# Designing a minibinder against MraZ

The target was MraZ, the transcriptional repressor of the division and cell wall gene cluster, from an unclassified Akkermansia. The site lay mainly on its loops and β-strands. All structures here were computed, and every binding outcome was inferred from them rather than measured.

Target sequence: MLLLSGRRLELPTVKAYTREKFQQLIDKIEATPGYTEAQIDLFIGRLYANCVEAIINAQGKLLIPKQMCEHAQLSSSVRLAARRGYFELWEPSLYEEVSRRENANISDINQSYGIL

Starting binder, 93 residues: SFSLEEIKFLLNFFLEEGARVIVTDEDGNEMVVTSKTLPDGTLIKRYRFKGEIDEAFVKAIDELARKYYPDYVIESSRSGNRYELRLRRKEAQ

At the start, the binder's first helix and the following loop rested against target Leu80, Phe87, Leu89 and Ile64. Its first strand made backbone hydrogen bonds with target Ser76, Val78 and Leu80. Each trial mutated the best design so far, the incumbent, and was compared with it.

## Trial 1: F13L

F13L was predicted to weaken binding. Binder Phe13, in the loop after the first helix, had packed against target Ile64 and Leu89. The variant could not be placed reliably, leaving its contacts unknown. Leucine is also hydrophobic, but may have lacked the ring's reach and flat surface. The starting design remained the incumbent.

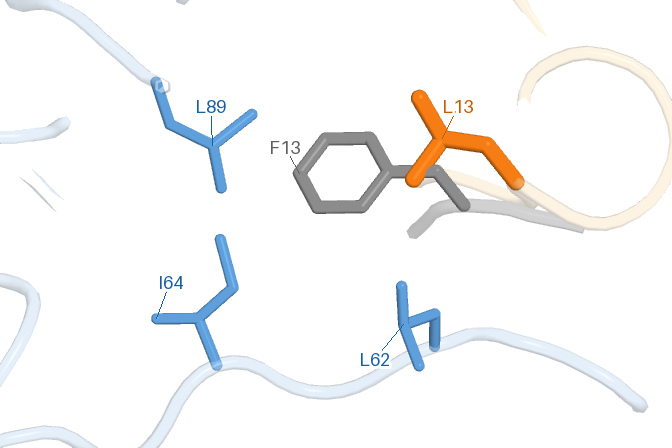
F13L is shown near target Leu62, Ile64 and Leu89, with the old side chain gray, the new one orange and target residues blue. Only one of the repeated predictions is pictured each time, with dashes for its possible hydrogen bonds; the text goes by what most predictions agree on, which may be fewer bonds.

## Trial 2: F9L + F13H

F9L + F13H was predicted to diminish binding and was dropped. Binder Phe9, in the first helix, had lain against target Met1, Leu80, Phe87 and Leu89, while Phe13 covered target Ile64 and Leu89. No trustworthy complex emerged. Smaller leucine and more polar histidine could each have suited this greasy surface less well, but their effects were not separated.

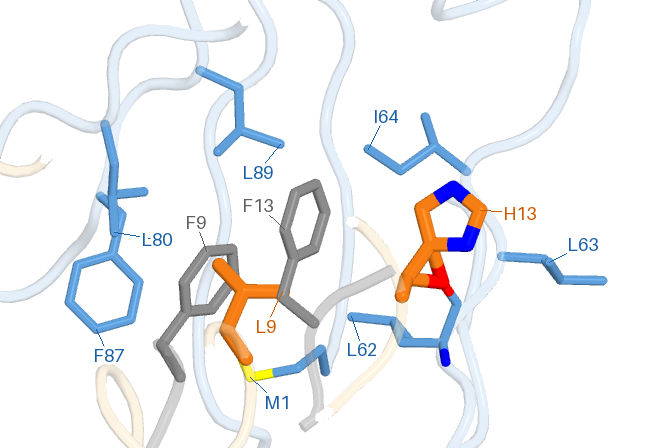
F9L + F13H is shown with target Leu62, Ile64, Leu80, Phe87 and Leu89.

## Trial 3: E5R

Binding was predicted to weaken with E5R, which was discarded. Binder Glu5, in the first helix, had only grazed target Thr18 and Phe87, and the variant's placement was uncertain. Arginine reversed the charge and added length, but such slight contacts did not explain the loss.

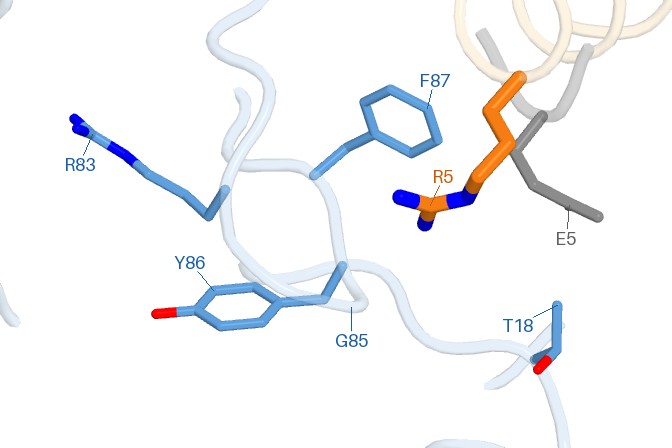
E5R is shown near target Thr18, Arg83, Tyr86 and Phe87.

## Trial 4: F14L + L43Y

F14L + L43Y was predicted to weaken binding, so the incumbent stayed. Binder loop residue Phe14 had rested on target Lys61 and formed a backbone hydrogen bond with target Leu62. Binder Leu43, in the third strand, had touched target Gln59. The variant had no dependable binding geometry. Losing a ring at 14 or adding bulk at 43 might have been responsible.

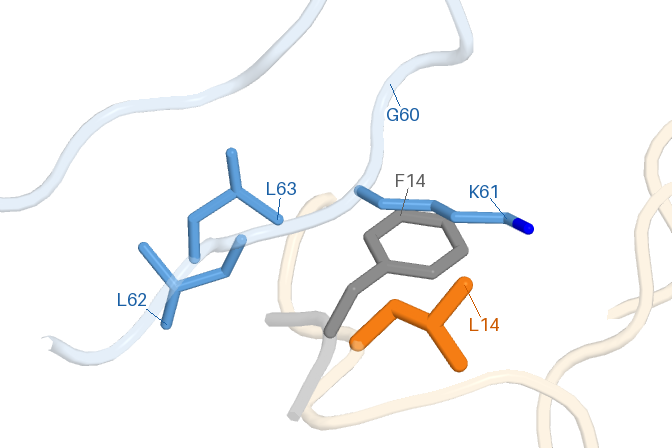
F14L is shown beside target Gly60, Lys61, Leu62 and Leu63.

## Trial 5: E17D

E17D was predicted to strengthen binding and became the incumbent. Like glutamate, the shorter aspartate formed a salt bridge from the binder's loop to target Lys61. Binder Phe13 gained contact with target Leu62, while hydrogen bonds from binder Thr37 to target Lys61 and from binder Tyr69 to the target's Gly60 backbone disappeared. A less flexible acid may have paired more cheaply with the lysine, though these mixed changes gave no clear explanation.

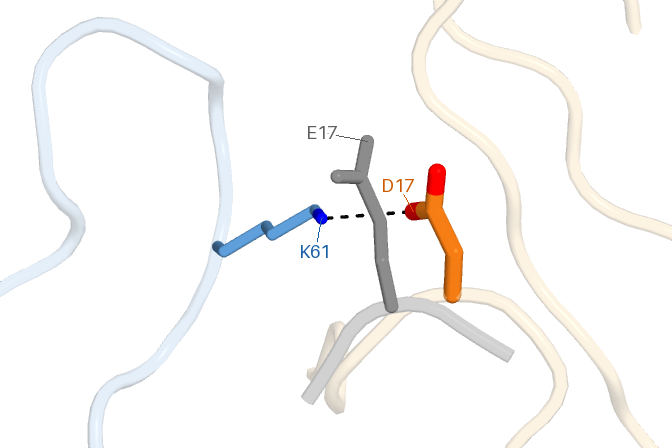
E17D is shown with target Lys61.

## Trial 6: I22L

I22L was predicted to diminish binding and was not kept. Binder Ile22, in the first strand, had made backbone hydrogen bonds with target Val78 and Leu80 and leaned on target Arg79. The variant's position was unresolved. Leucine offers the same backbone groups, so the contacts did not account for the result.

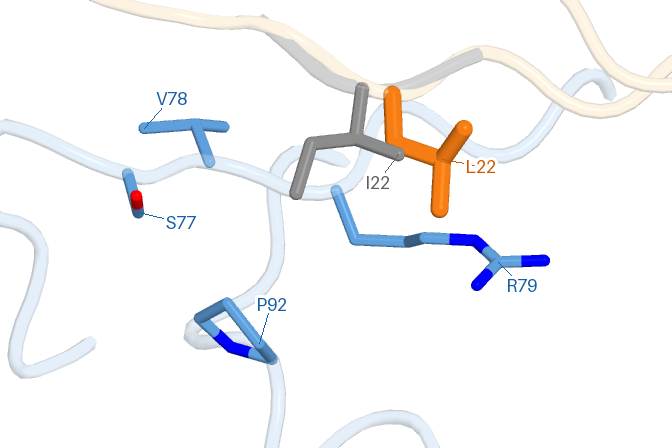
I22L is shown near target Ser77, Val78, Arg79 and Pro92.

## Trial 7: L15E

L15E was predicted to weaken binding greatly and was rejected. Binder loop residue Leu15 had nestled against target Ile64 and Val78. The variant lacked a credible placement. A carboxylate would probably have had to shed water there without gaining a charged partner.

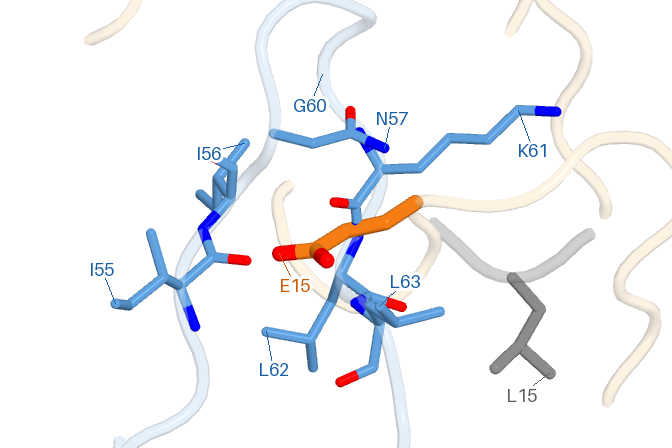
L15E, laid onto the earlier design's pose, is shown near target Ile56, Gly60, Lys61, Leu62 and Leu63.

## Trial 8: L15D

Predicted binding also diminished with L15D, though less severely, and the incumbent stood. The leucine that had met target Ile64 and Val78 was again replaced by an acid, and again no reliable arrangement emerged. The two results suggested that negative charge suited this position poorly at either length.

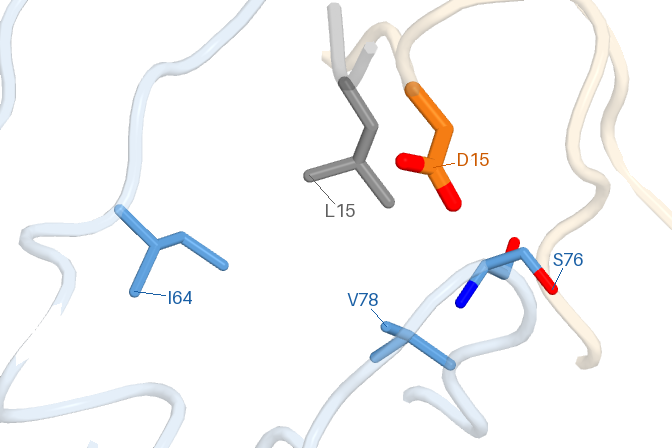
L15D is shown with target Ile64, Ser76 and Val78.

## Trial 9: N12D

N12D was predicted to weaken binding and was set aside. In the incumbent, binder Asn12, at the end of the first helix, touched target Ile56. The variant's contacts could not be established. Aspartate is nearly the same shape as asparagine, so charge beside a hydrophobic residue was the likely cost.

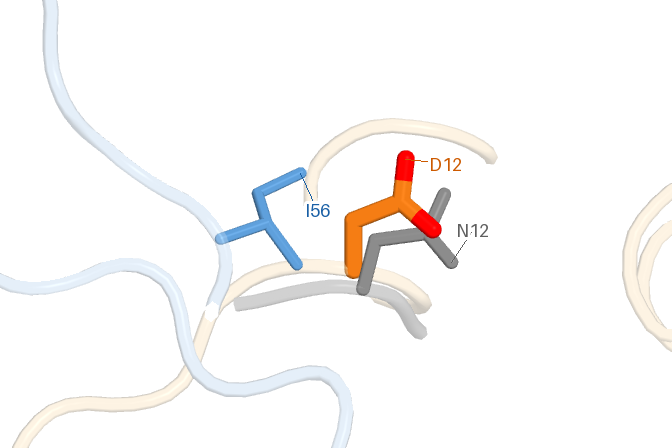
N12D is shown beside target Ile56.

## Trial 10: V21D + I22E

V21D + I22E was predicted to diminish binding sharply and was dropped. In the binder's first strand, Val21 had brushed target Val78 and Leu80, while the Ile22 backbone bonded to both and its side chain met target Arg79. No convincing complex formed in the prediction. Neighboring acids might have disturbed the strand pairing, but this trial could not apportion blame.

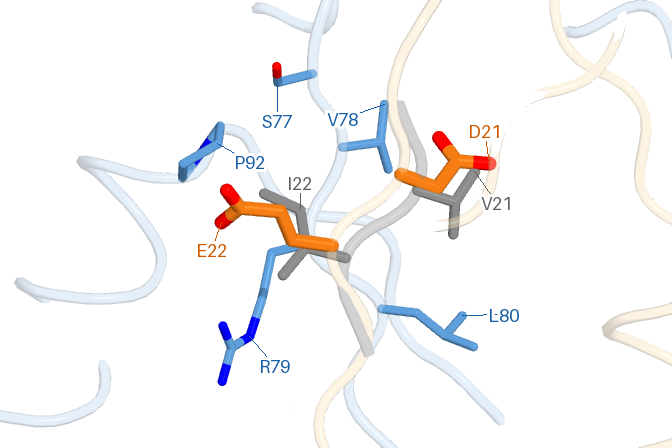
V21D + I22E, laid onto the earlier design's pose, is shown with target Ser77, Val78, Arg79 and Leu80.

## Trial 11: I22E

I22E alone was predicted to leave binding about the same and was not adopted. Binder Glu22 kept the backbone bonds to target Val78 and Leu80 but lost the packing against target Arg79. Elsewhere, binder Thr37 and Tyr69 regained their hydrogen bonds, Phe14 reached target Leu63, and Phe13 left target Leu62. Position 22 appeared to work mainly through its backbone, which implicated V21D, alone or in combination, in trial 10.

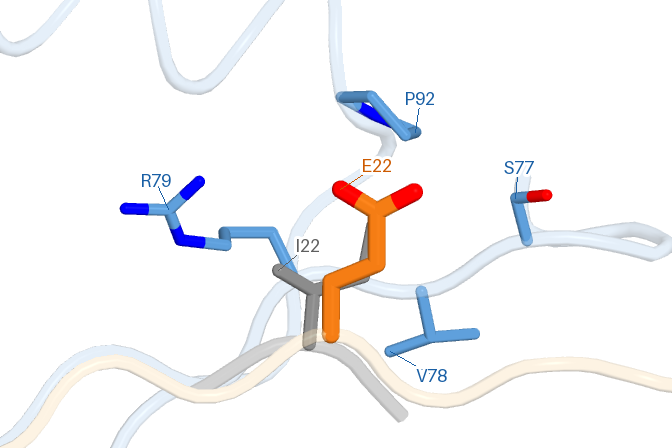
I22E is shown near target Ser77, Val78, Arg79 and Pro92.

## Trial 12: E6D + F13Y

Binding was predicted to weaken greatly with E6D + F13Y, and the incumbent remained. Binder Glu6, in the first helix, had touched target Phe87, and Phe13 had sat among target Leu62, Ile64 and Leu89. The variant's placement was unreliable. Aspartate would draw charge nearer the helix, and tyrosine could push a hydroxyl into nonpolar surroundings. Either might have hurt.

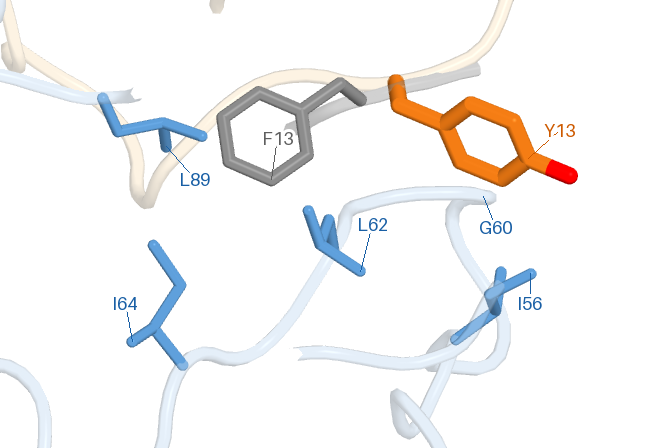
F13Y is shown with target Ile56, Gly60, Leu62, Ile64 and Leu89.

## Trial 13: F14Y

F14Y was predicted to boost binding and joined E17D in the incumbent. Binder Tyr14 preserved the packing on target Lys61 and the backbone bond to target Leu62, and also reached target Leu63. Binder Glu6 gained contact with target Leu80, and Asn12 with target Leu62. Binder Leu15 traded target Ile64 for Ser75, while Phe13 lost target Leu62 and Leu89. The ring probably still suited the lysine's hydrocarbon stem, though no hydrogen bond from the new hydroxyl explained the gain.

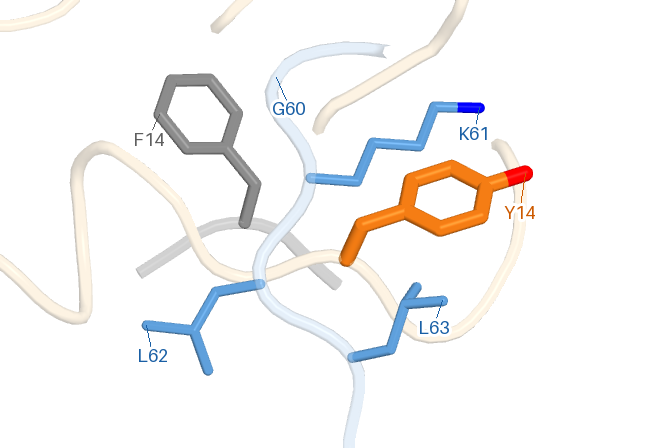
F14Y is shown beside target Gly60, Lys61, Leu62 and Leu63.

## Trial 14: L15E

On this incumbent, L15E was again predicted to diminish binding greatly and was discarded. Binder Leu15 had now been resting on target Ser75, and the variant could not be positioned with confidence. An acid fared poorly even with this polar neighbor, suggesting that leucine might also have supported the binder's loop.

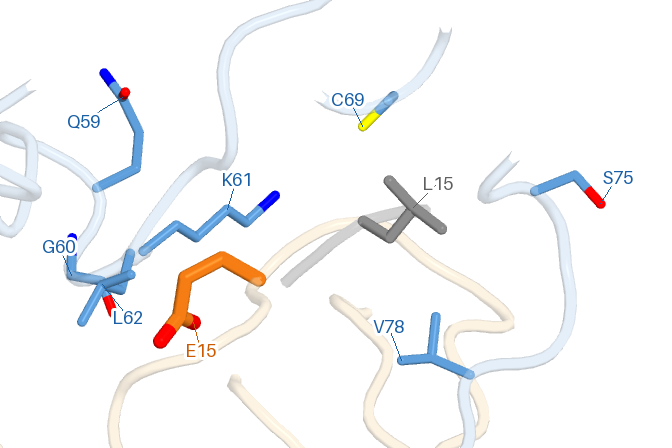
L15E, laid onto the earlier design's pose, is shown near target Lys61, Leu62, Cys69, Ser75 and Val78.

## Trial 15: E6L + N12L

E6L + N12L was predicted to strengthen binding greatly and became the incumbent. In the binder's first helix, Leu6 kept contact with target Phe87 but lost target Leu80. Leu12 retained the packing and backbone bond with target Leu62 but left target Ile56. Binder Leu43 gained contact with target Gly60, while Phe9 lost target Met1 and Tyr14 lost target Leu63.

The interface had not obviously grown. Leucines may have been cheaper to bury than the polar residues they replaced, or may have stabilized the helix. Neither mutation was tested alone, so the credit belonged to the pair.

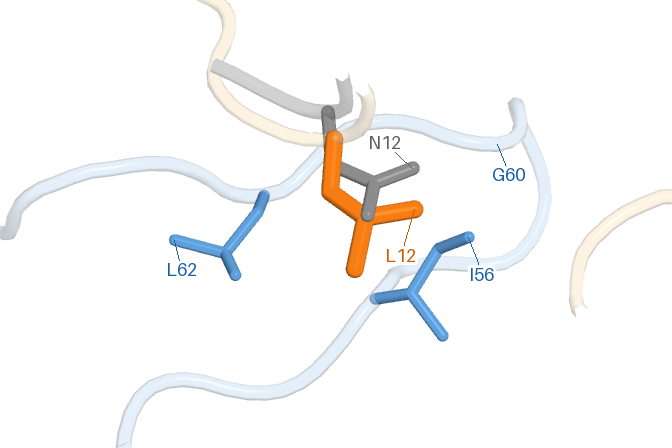
N12L is shown with target Ile56, Gly60 and Leu62.

## Trial 16: I22L

This time I22L was predicted to leave binding essentially unchanged, and it was not kept. Binder Leu22 preserved the backbone bonds to target Val78 and Leu80 and the contact with target Arg79. Binder Phe9, Tyr14 and Leu15 regained contact with target Met1, Leu63 and Val78, respectively. The contrast with trial 6 suggested that this mutation's effect depended on the rest of the binder.

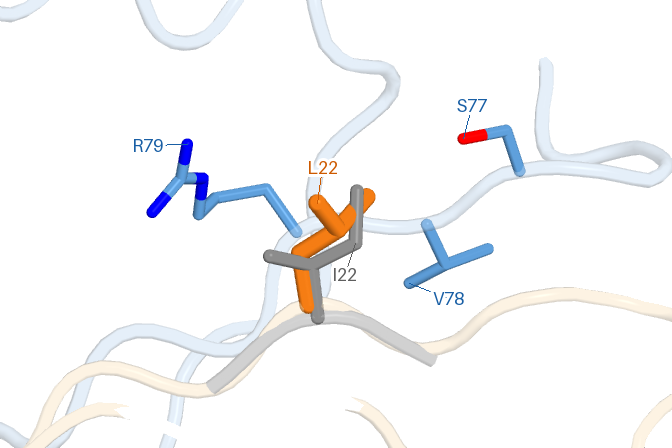
I22L is shown beside target Ser77, Val78 and Arg79.

## The final design

The best design came from trial 15 and carried E6L + N12L + F14Y + E17D. It was predicted to bind far more strongly than the start, with a confidently modelled interface.

Final binder: SFSLELIKFLLLFYLEDGARVIVTDEDGNEMVVTSKTLPDGTLIKRYRFKGEIDEAFVKAIDELARKYYPDYVIESSRSGNRYELRLRRKEAQ

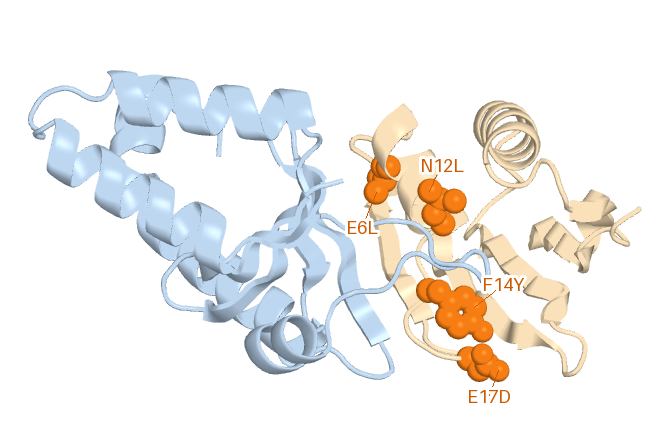
The whole final complex is shown with the target pale blue, the binder pale orange and the side chains that differ from the start as orange spheres.

## What the target wants from a binder

The predictions favored a hydrophobic face on the binder's first helix, with Leu6, Phe9 and Leu10 covering the patch formed by target Leu80, Phe87 and Leu89, and Leu12 meeting target Leu62. In the following loop they favored phenylalanine at 13 against target Ile64, tyrosine at 14 along target Lys61, and leucine at 15. Aspartate was preferred at 17, although its salt bridge was absent from the final model.

Backbone hydrogen bonds formed the other anchor: binder positions 12 and 14 paired with target Leu62, and Arg20 and Ile22 with target Ser76, Val78 and Leu80. Position 22 tolerated glutamate, and leucine in one of two backgrounds, without a predicted gain. Binder Thr24 and Thr37 added hydrogen bonds to target Arg79 and Lys61, while Tyr69 and Arg89 bonded to the target backbone at Gly60 and Ala58.

The predictions disfavored acids at binder position 15, aspartate at 12, arginine at 5, and acids at 21 and 22 together. Every variant that replaced Phe13 also fared worse, although only leucine was tested there alone.